# Fitting a nanobody to a bacterial acetyltransferase

How can a binder cover a surface where greasy side chains, acidic groups and exposed backbone lie side by side? Burying the first is usually favorable, but the others need polar partners in exchange for the water they lose. A patch of strands and loops on a bacterial GNAT family acetyltransferase poses this problem. All structures and outcomes here are predictions from a structural model, plausible but untested by experiment.

Target sequence: MIQQNENGFSYLKGADILGEITFVPLASEQQIIADHTYVSPAARGQGIAKQLLDALAAYARENQVKIVPQCSYVQSMFDRHAEKYRDVIAGN

Starting nanobody: QVQLQESGGGLVQAGGSLRLSCAASGSTSSIRVTGWYRQAPGKEREFVAAIFSSGLLNYADSVKGRFTISRDNAKNTVYLQMNSLKPEDTAVYYCAVQVYVGGFTRYWGQGTQVTVSS

A model of the two together, with the target as the first chain:
């Protein structure tokens, strides 16, 4: 299951954290910097990173903030799937 | 590096209670989750309960309402209060932590035996 943390989201199974995505808030800019995405090597290939990014995108929509894609995974997904994430990509 | 010491196991009659302790030492500030697993003879190790650094609790369905996990941060100790014990709860109970230092690493305790007699 995906659990929201103070500045990110974690993908949990039992007592295992299988992946996480984190951000740094820039409240004065109405932005968050997506600075880290990690998936445990043993859990890769299960779409965990995509689920974490989708949770972050939903958070950004709910809180009316834009995402600055600092980490390489988020940069890649924003480049490849711009239509899906366009409303939350920081463009200012 | 995290070292774990379980305690509190023992023999108890069905319907009774036990409280397990998992004391952590070493680099404990990086602990993201502490959990309990158990393994009965001839069975695979199974998840019992977890407490995350965020405060989130997770329980296996078989123990919900009977077991409670809690944390004392001052003592770096996690507890498992086991109430309404059943013979099927008989197992070796293992404490485990997951830490994050450039990746997630799991450390295990040595286990403590819990035996529930009918």
């Amino acid at each position: 299951m995906i659990q929201q943390n103070e500045n990110g989201f974690s993908y949990l199974k039992g007592a295992d954290i299988l992946g996480e995505i984190t951000f740094v808030p820039l409240a004065s800019e109405q932005q968050i910097i997506a600075d880290h995405t990690y998936v445990s090597p043993a859990a890769r290939g299960q779409g965990i990173a995509k689920q974490l990014l989708d949770a972050l995108a939903a958070y950004a929509r709910e809180n009316q903030v834009k995402i600055v894609p600092q980490c390489s995974y988020v940069q890649s997904m924003f480049d490849r799937h711009a239509e899906k994430y366009r409303d939350v990509i920081a463009g200012n | 590096q995290v070292q774990l010491q379980e305690s509190g196991g023992g023999l108890v009659q069905a319907g009774g209670s036990l409280r397990l302790s998992c004391a952590a030492s070493g680099s404990t500030s990086s602990i993201r989750v502490t959990g309990w697993y158990r393994q009965a003879p001839g069975k695979e190790r199974e998840f019992v309960a977890a407490i995350f650094s965020s405060g989130l609790l997770n329980y296996a369905d078989s123990v919900k309402g009977r077991f409670t996990i809690s944390r004392d941060n001052a003592k770096n100790t996690v507890y498992l209060q086991m109430n309404s014990l059943k013979p099927e709860d008989t197992a070796v109970y293992y404490c485990a932590v997951q830490v994050y230092v450039g990746g997630f690493t799991r450390y295990w305790g040595q286990g403590t035996q819990v035996t529930v007699s009918s």

Numbering is sequential along each chain, with no antibody scheme. Each design makes one replacement in the baseline, the best nanobody so far.

## The CDR loops around the site

What comes of changing G to R at position 103, in CDR3? Predicted binding is about the same, and the baseline stands. The glycine only grazes target Y38, and the arginine finds no lasting partner. Binder F104 loses its contact with target E20, at no evident cost.

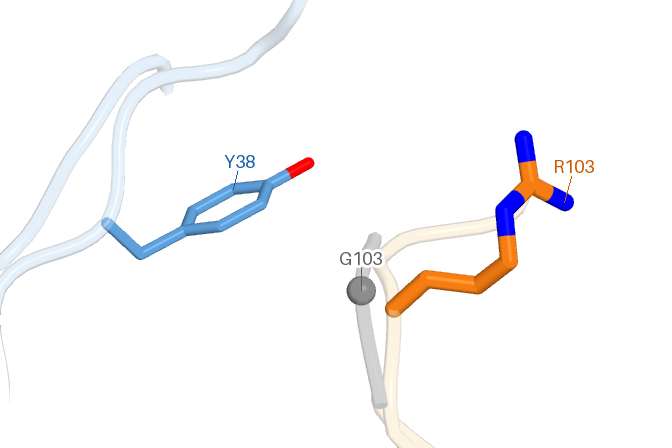
G to R at position 103 near target Y38, with the old side chain gray, the new one orange and target residues blue. In every panel, a dashed line is a polar contact in that particular model; the discussion ignores those that don't recur across predictions.

Does S to D at position 29, in CDR1, alter the prediction? The design is about as likely to bind, by the model, so S29 stays. Neither side chain keeps contact with the target, which probably leaves the new charge in solvent.

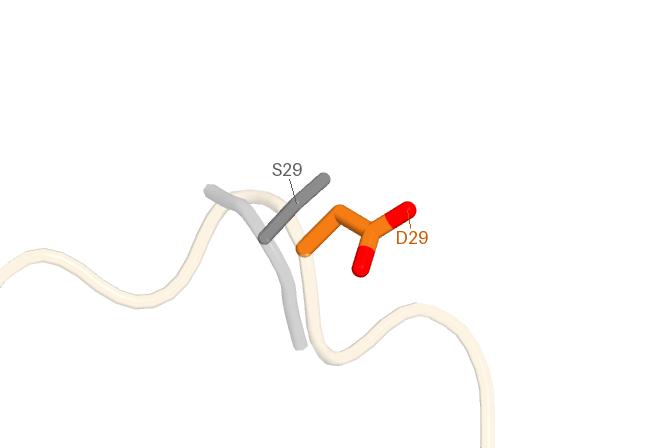
S to D at position 29, with no target residue close enough to draw.

How does L to F at position 56, in CDR2, fare? It is predicted to bind better and becomes the baseline. Leucine rests against target M1 and Q3; phenylalanine keeps both and also reaches L12, so the larger ring plausibly buries more nonpolar surface. Elsewhere, binder Y100 gains contact with target Y38, while binder F104 loses target E20.

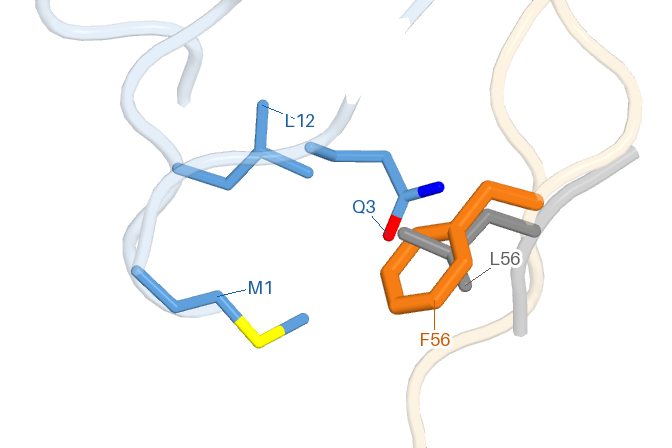
L to F at position 56, with target M1, Q3 and L12.

What follows from R to K at position 106, in CDR3? Binding is more likely, by the model, and K106 is carried forward. Arginine makes a salt bridge with target D16 and a hydrogen bond to the backbone of target A15. Lysine keeps only the salt bridge. That hydrogen bond thus seems dispensable, though the contacts do not explain the gain.

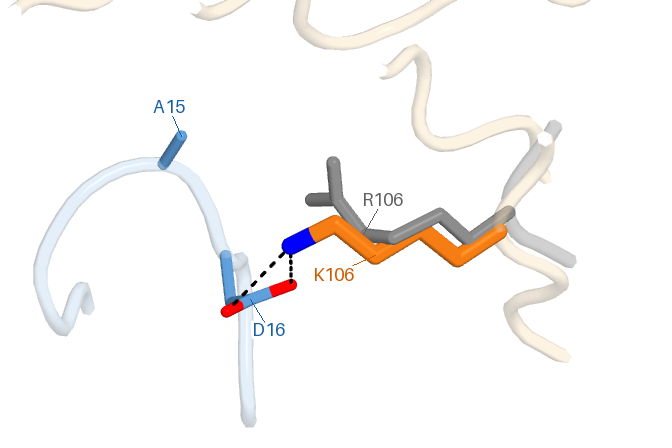
R to K at position 106, with target A15 and D16.

## Side chains facing the target's strands

What happens with F to G at position 104, in CDR3? The design is predicted to bind worse and is set aside. The ring lies against target I17 and Y38, and glycine, with no side chain, presumably leaves them less covered. Binder F52 gains contact with target A15, but target D16 loses both its packing with binder Q98 and a hydrogen bond that framework Y37 makes in this baseline.

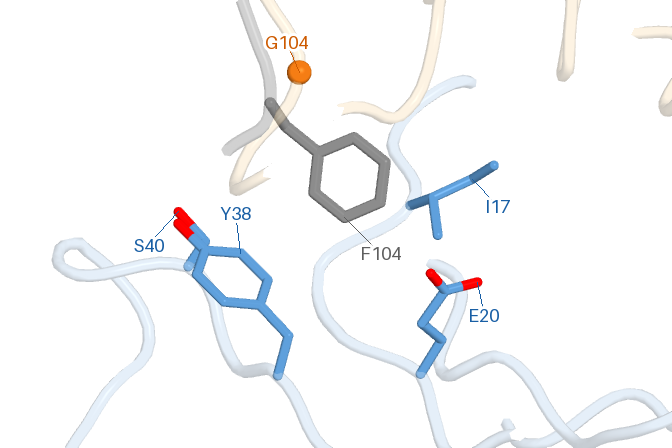
F to G at position 104, with target I17, E20, Y38 and S40.

With K106 in place, what does F to L at position 56 do? This reversal is less likely to bind, by the model, so F56 stays. Leucine touches only target Q3, giving up M1 and L12. The comparison now favors the ring in both directions.

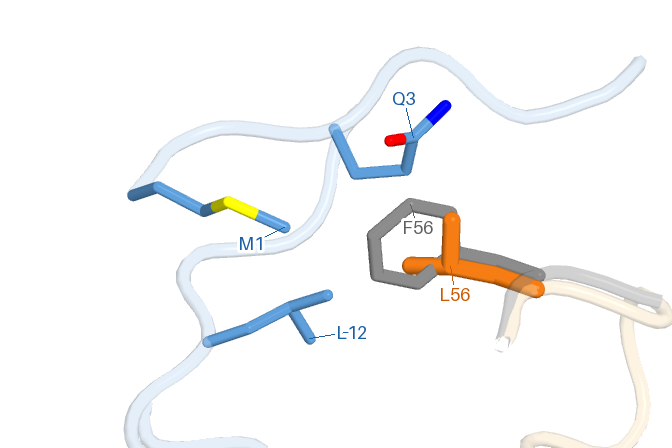
F to L at position 56, with target M1, Q3 and L12.

How does F to L at position 104 compare with the baseline? Predicted binding is worse, and F104 remains. Leucine still meets target I17 and Y38, but binder V33 loses target I17 and binder Y100 loses target Y38. The ring may help seat its neighbors in a way that a smaller hydrophobic group cannot.

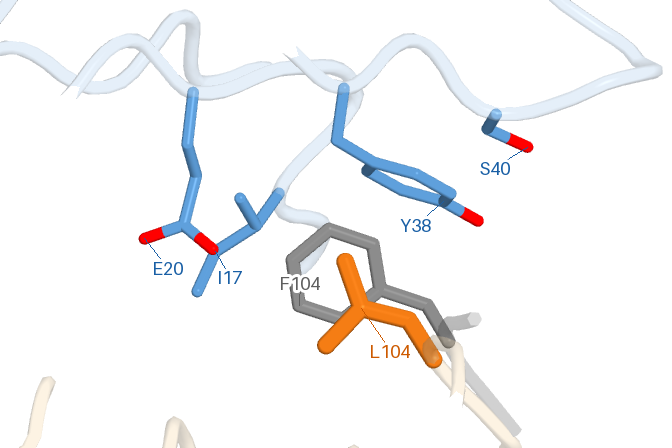
F to L at position 104, with target I17, E20, Y38 and S40.

What is the effect of R to I at position 32, in CDR1? The design is far less likely to bind, by the model, and is dropped. Arginine lies against target I17 and forms a salt bridge with target E20, a pairing that isoleucine cannot offer. The model finds no reliable placement for this nanobody, so its contacts cannot be described.

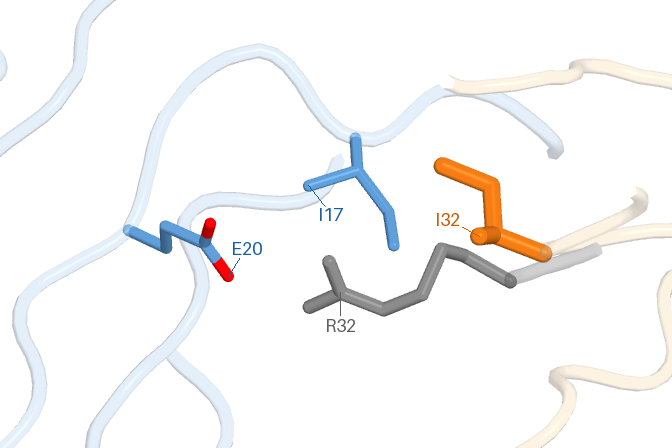
R to I at position 32, with target I17 and E20.

Where does Y to W at position 100, in CDR3, lead? It is predicted to bind better, and W100 joins the baseline. The tyrosine, hydrogen-bonded to target H36 in the starting design, by now simply rests on target Y38. Tryptophan lies against both, suggesting that its broader ring system suits this pair of aromatic residues.

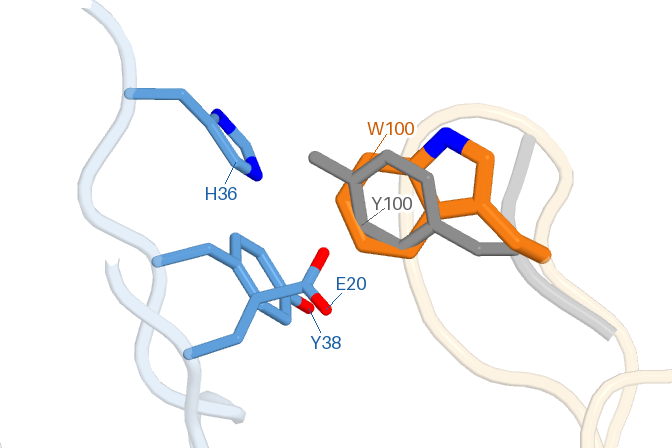
Y to W at position 100, with target E20, H36 and Y38.

What about F to I at position 56? Binding is predicted to be worse, and the baseline holds. Like leucine in the reversal, isoleucine keeps target Q3 but misses M1 and L12. Hydrophobic character alone seems insufficient without the ring's reach.

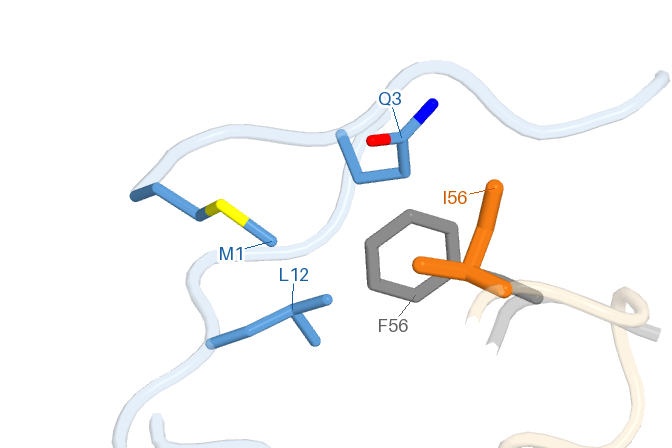
F to I at position 56, with target M1, Q3 and L12.

## The rim and the center

How does the model treat S to D at position 53, in CDR2? The design is more likely to bind, by the model, and becomes the baseline. Neither residue has a stable contact with the target, so the contacts offer no explanation. An effect on loop shape or overall charge is possible, but speculative.

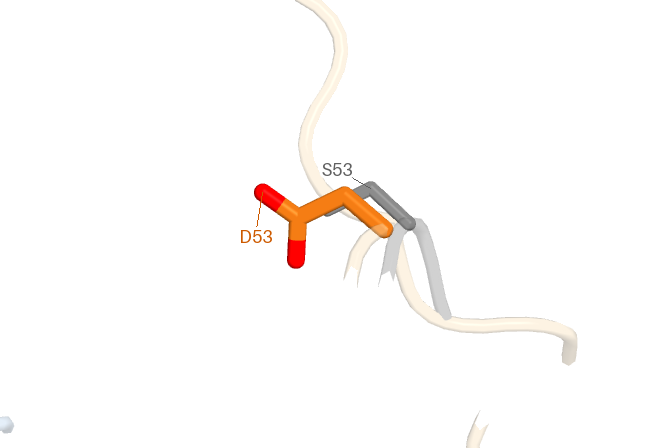
S to D at position 53, with no target residue close enough to draw.

What results from Q to M at position 98, in CDR3? It is predicted to bind worse, so Q98 stays. Both side chains fit against target D16 and I17, but only glutamine hydrogen-bonds to the I17 backbone. Methionine, similar in size but lacking the amide, probably leaves that backbone group unpaired. The bond from binder Y37 to target D16 also disappears.

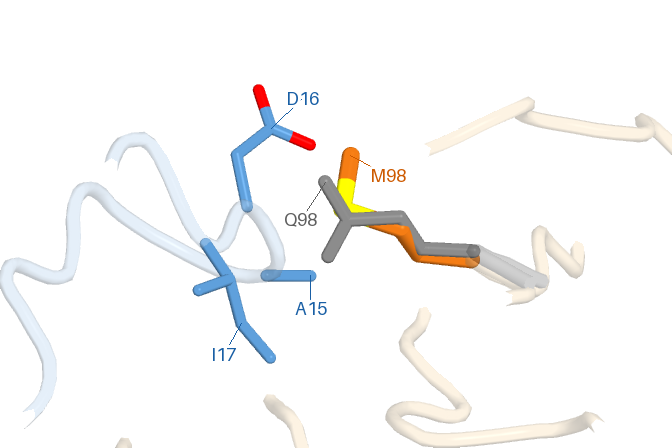
Q to M at position 98, with target A15, D16 and I17.

Does S to F at position 29 make a difference? Predicted binding is essentially unchanged, and the serine is kept. Like aspartate earlier, phenylalanine makes no lasting contact, which suggests that this position lies outside the interface.

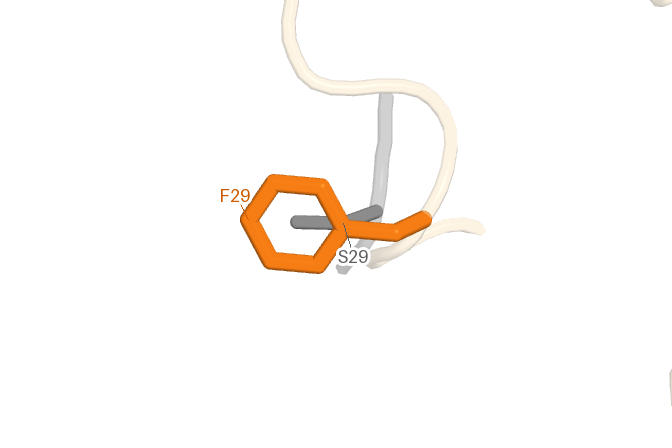
S to F at position 29, with no target residue close enough to draw.

What does R to G at position 32 bring? The design is predicted to bind far worse and is discarded. The salt bridge to target E20 vanishes, and packing against target I17 shrinks to a graze. Binder Q98 also loses its packing there, and binder Y37 its bond to target D16, so the arginine may steady the wider interface.

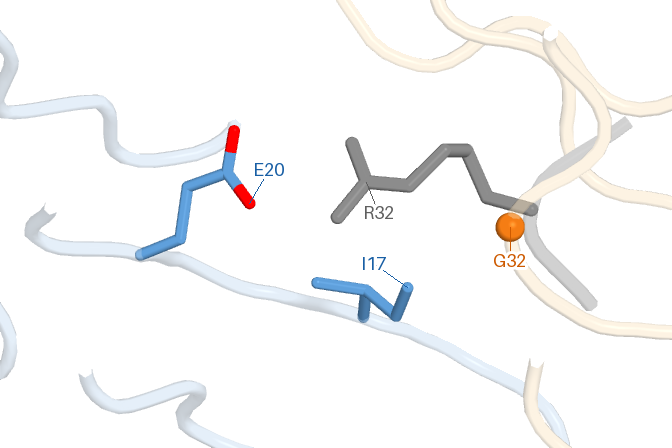
R to G at position 32, with target I17 and E20.

Now that D53 is present, how does F to I at position 56 fare? It is again less likely to bind, by the model, and F56 is retained. Isoleucine once more reaches only target Q3, losing M1 and L12, so the preference holds in both backgrounds.

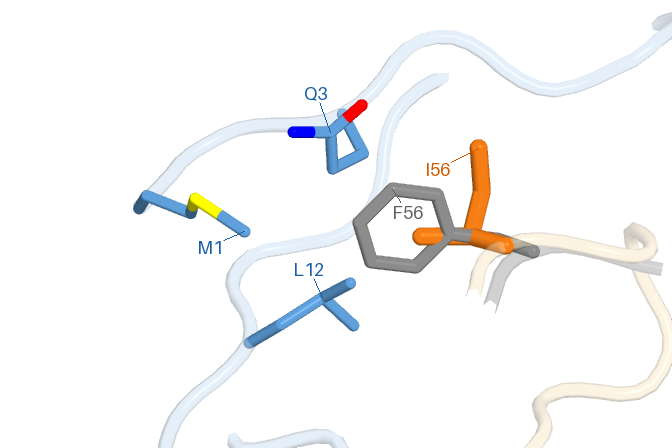
F to I at position 56, with target M1, Q3 and L12.

## Around target A15 and I17

What is the outcome of R to M at position 32? Predicted binding is worse, so R32 stays. Methionine preserves the packing against target I17, which may be why it costs less than glycine or isoleucine, but it cannot form the salt bridge with target E20. Binder V33 loses target I17, and new contacts from binder F104 to target L18 and E20 do not make up the difference.

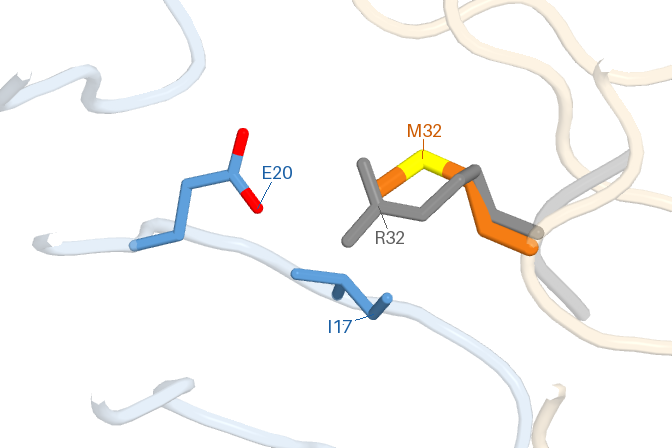
R to M at position 32, with target I17 and E20.

How does F to H at position 52, in CDR2, turn out? The design is less likely to bind, by the model, and is not kept. Phenylalanine spans target L12 and I17, whereas histidine touches only L12. A smaller, more polar ring seems a poorer match for these two aliphatic side chains. Binder Y37 also loses its bond to target D16.

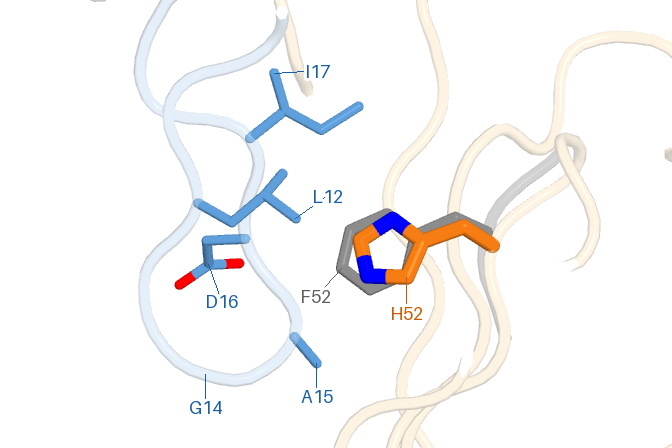
F to H at position 52, with target L12, G14, A15, D16 and I17.

What happens with G to S at position 35, in CDR1? It is predicted to bind about as well, and the baseline stands. Either residue only brushes target A15. The bond from binder Y37 to target D16 is lost here too, which cautions against blaming that bond alone for the setbacks in other designs.

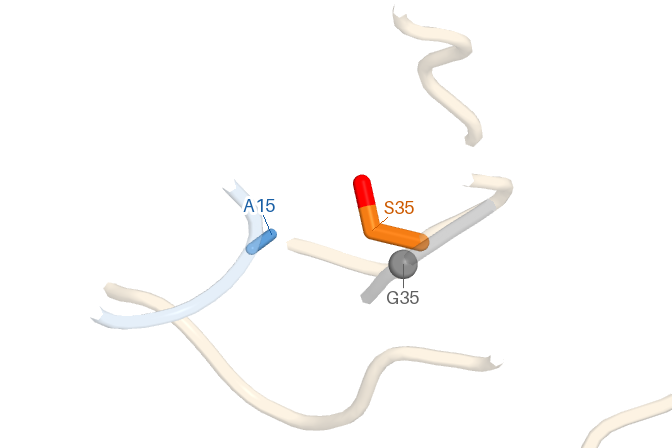
G to S at position 35, with target A15.

What comes of R to Y at position 32? Binding is far less likely, by the model, and the arginine remains. No dependable bound arrangement emerges. A rigid, neutral ring presumably cannot reproduce arginine's combination of flexible packing against target I17 and charge pairing with target E20.

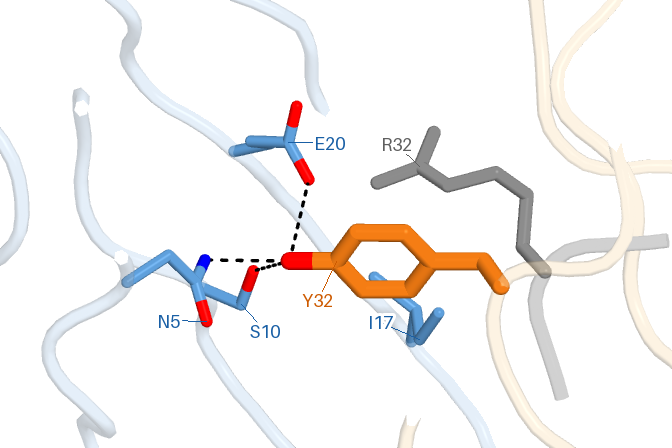
R to Y at position 32, with target N5, S10, I17 and E20.

## The whole interface

The best design carries L to F at position 56, R to K at position 106, Y to W at position 100 and S to D at position 53. It is predicted to bind far better than the starting nanobody, and the model is confident about its interface.

Final nanobody: QVQLQESGGGLVQAGGSLRLSCAASGSTSSIRVTGWYRQAPGKEREFVAAIFDSGFLNYADSVKGRFTISRDNAKNTVYLQMNSLKPEDTAVYYCAVQVWVGGFTKYWGQGTQVTVSS

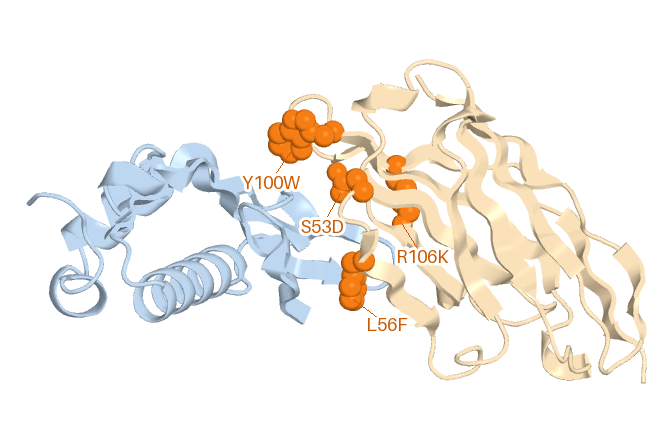
The final complex, with the target pale blue, the binder pale orange and side chains that differ from the start as orange spheres.

The predictions favor a binder that surrounds target I17 and supplies partners for the polar groups nearby. Binder position 32 is the most sensitive of those tried, and wants arginine, which both covers target I17 and pairs with target E20. Glutamine at 98 bonds to the target's backbone, and lysine is preferred to arginine at 106, opposite target D16. Binder V33, Y37, F47, A50 and N58 meet the target's loop at G14 and A15, although no design tests them.

Around this center, the model favors large aromatic rings: phenylalanine at 52 for target L12 and I17, at 56 for target M1, Q3 and L12, and at 104 for target I17 and Y38, with tryptophan at 100 for target H36 and Y38. Aspartate is favored at 53 for unclear reasons, while the replacements tried at 29, 35 and 103 make little difference. The changes to avoid, by these predictions, are shrinking the rings, removing the amide at 98 and, above all, giving up the long, positively charged side chain at 32.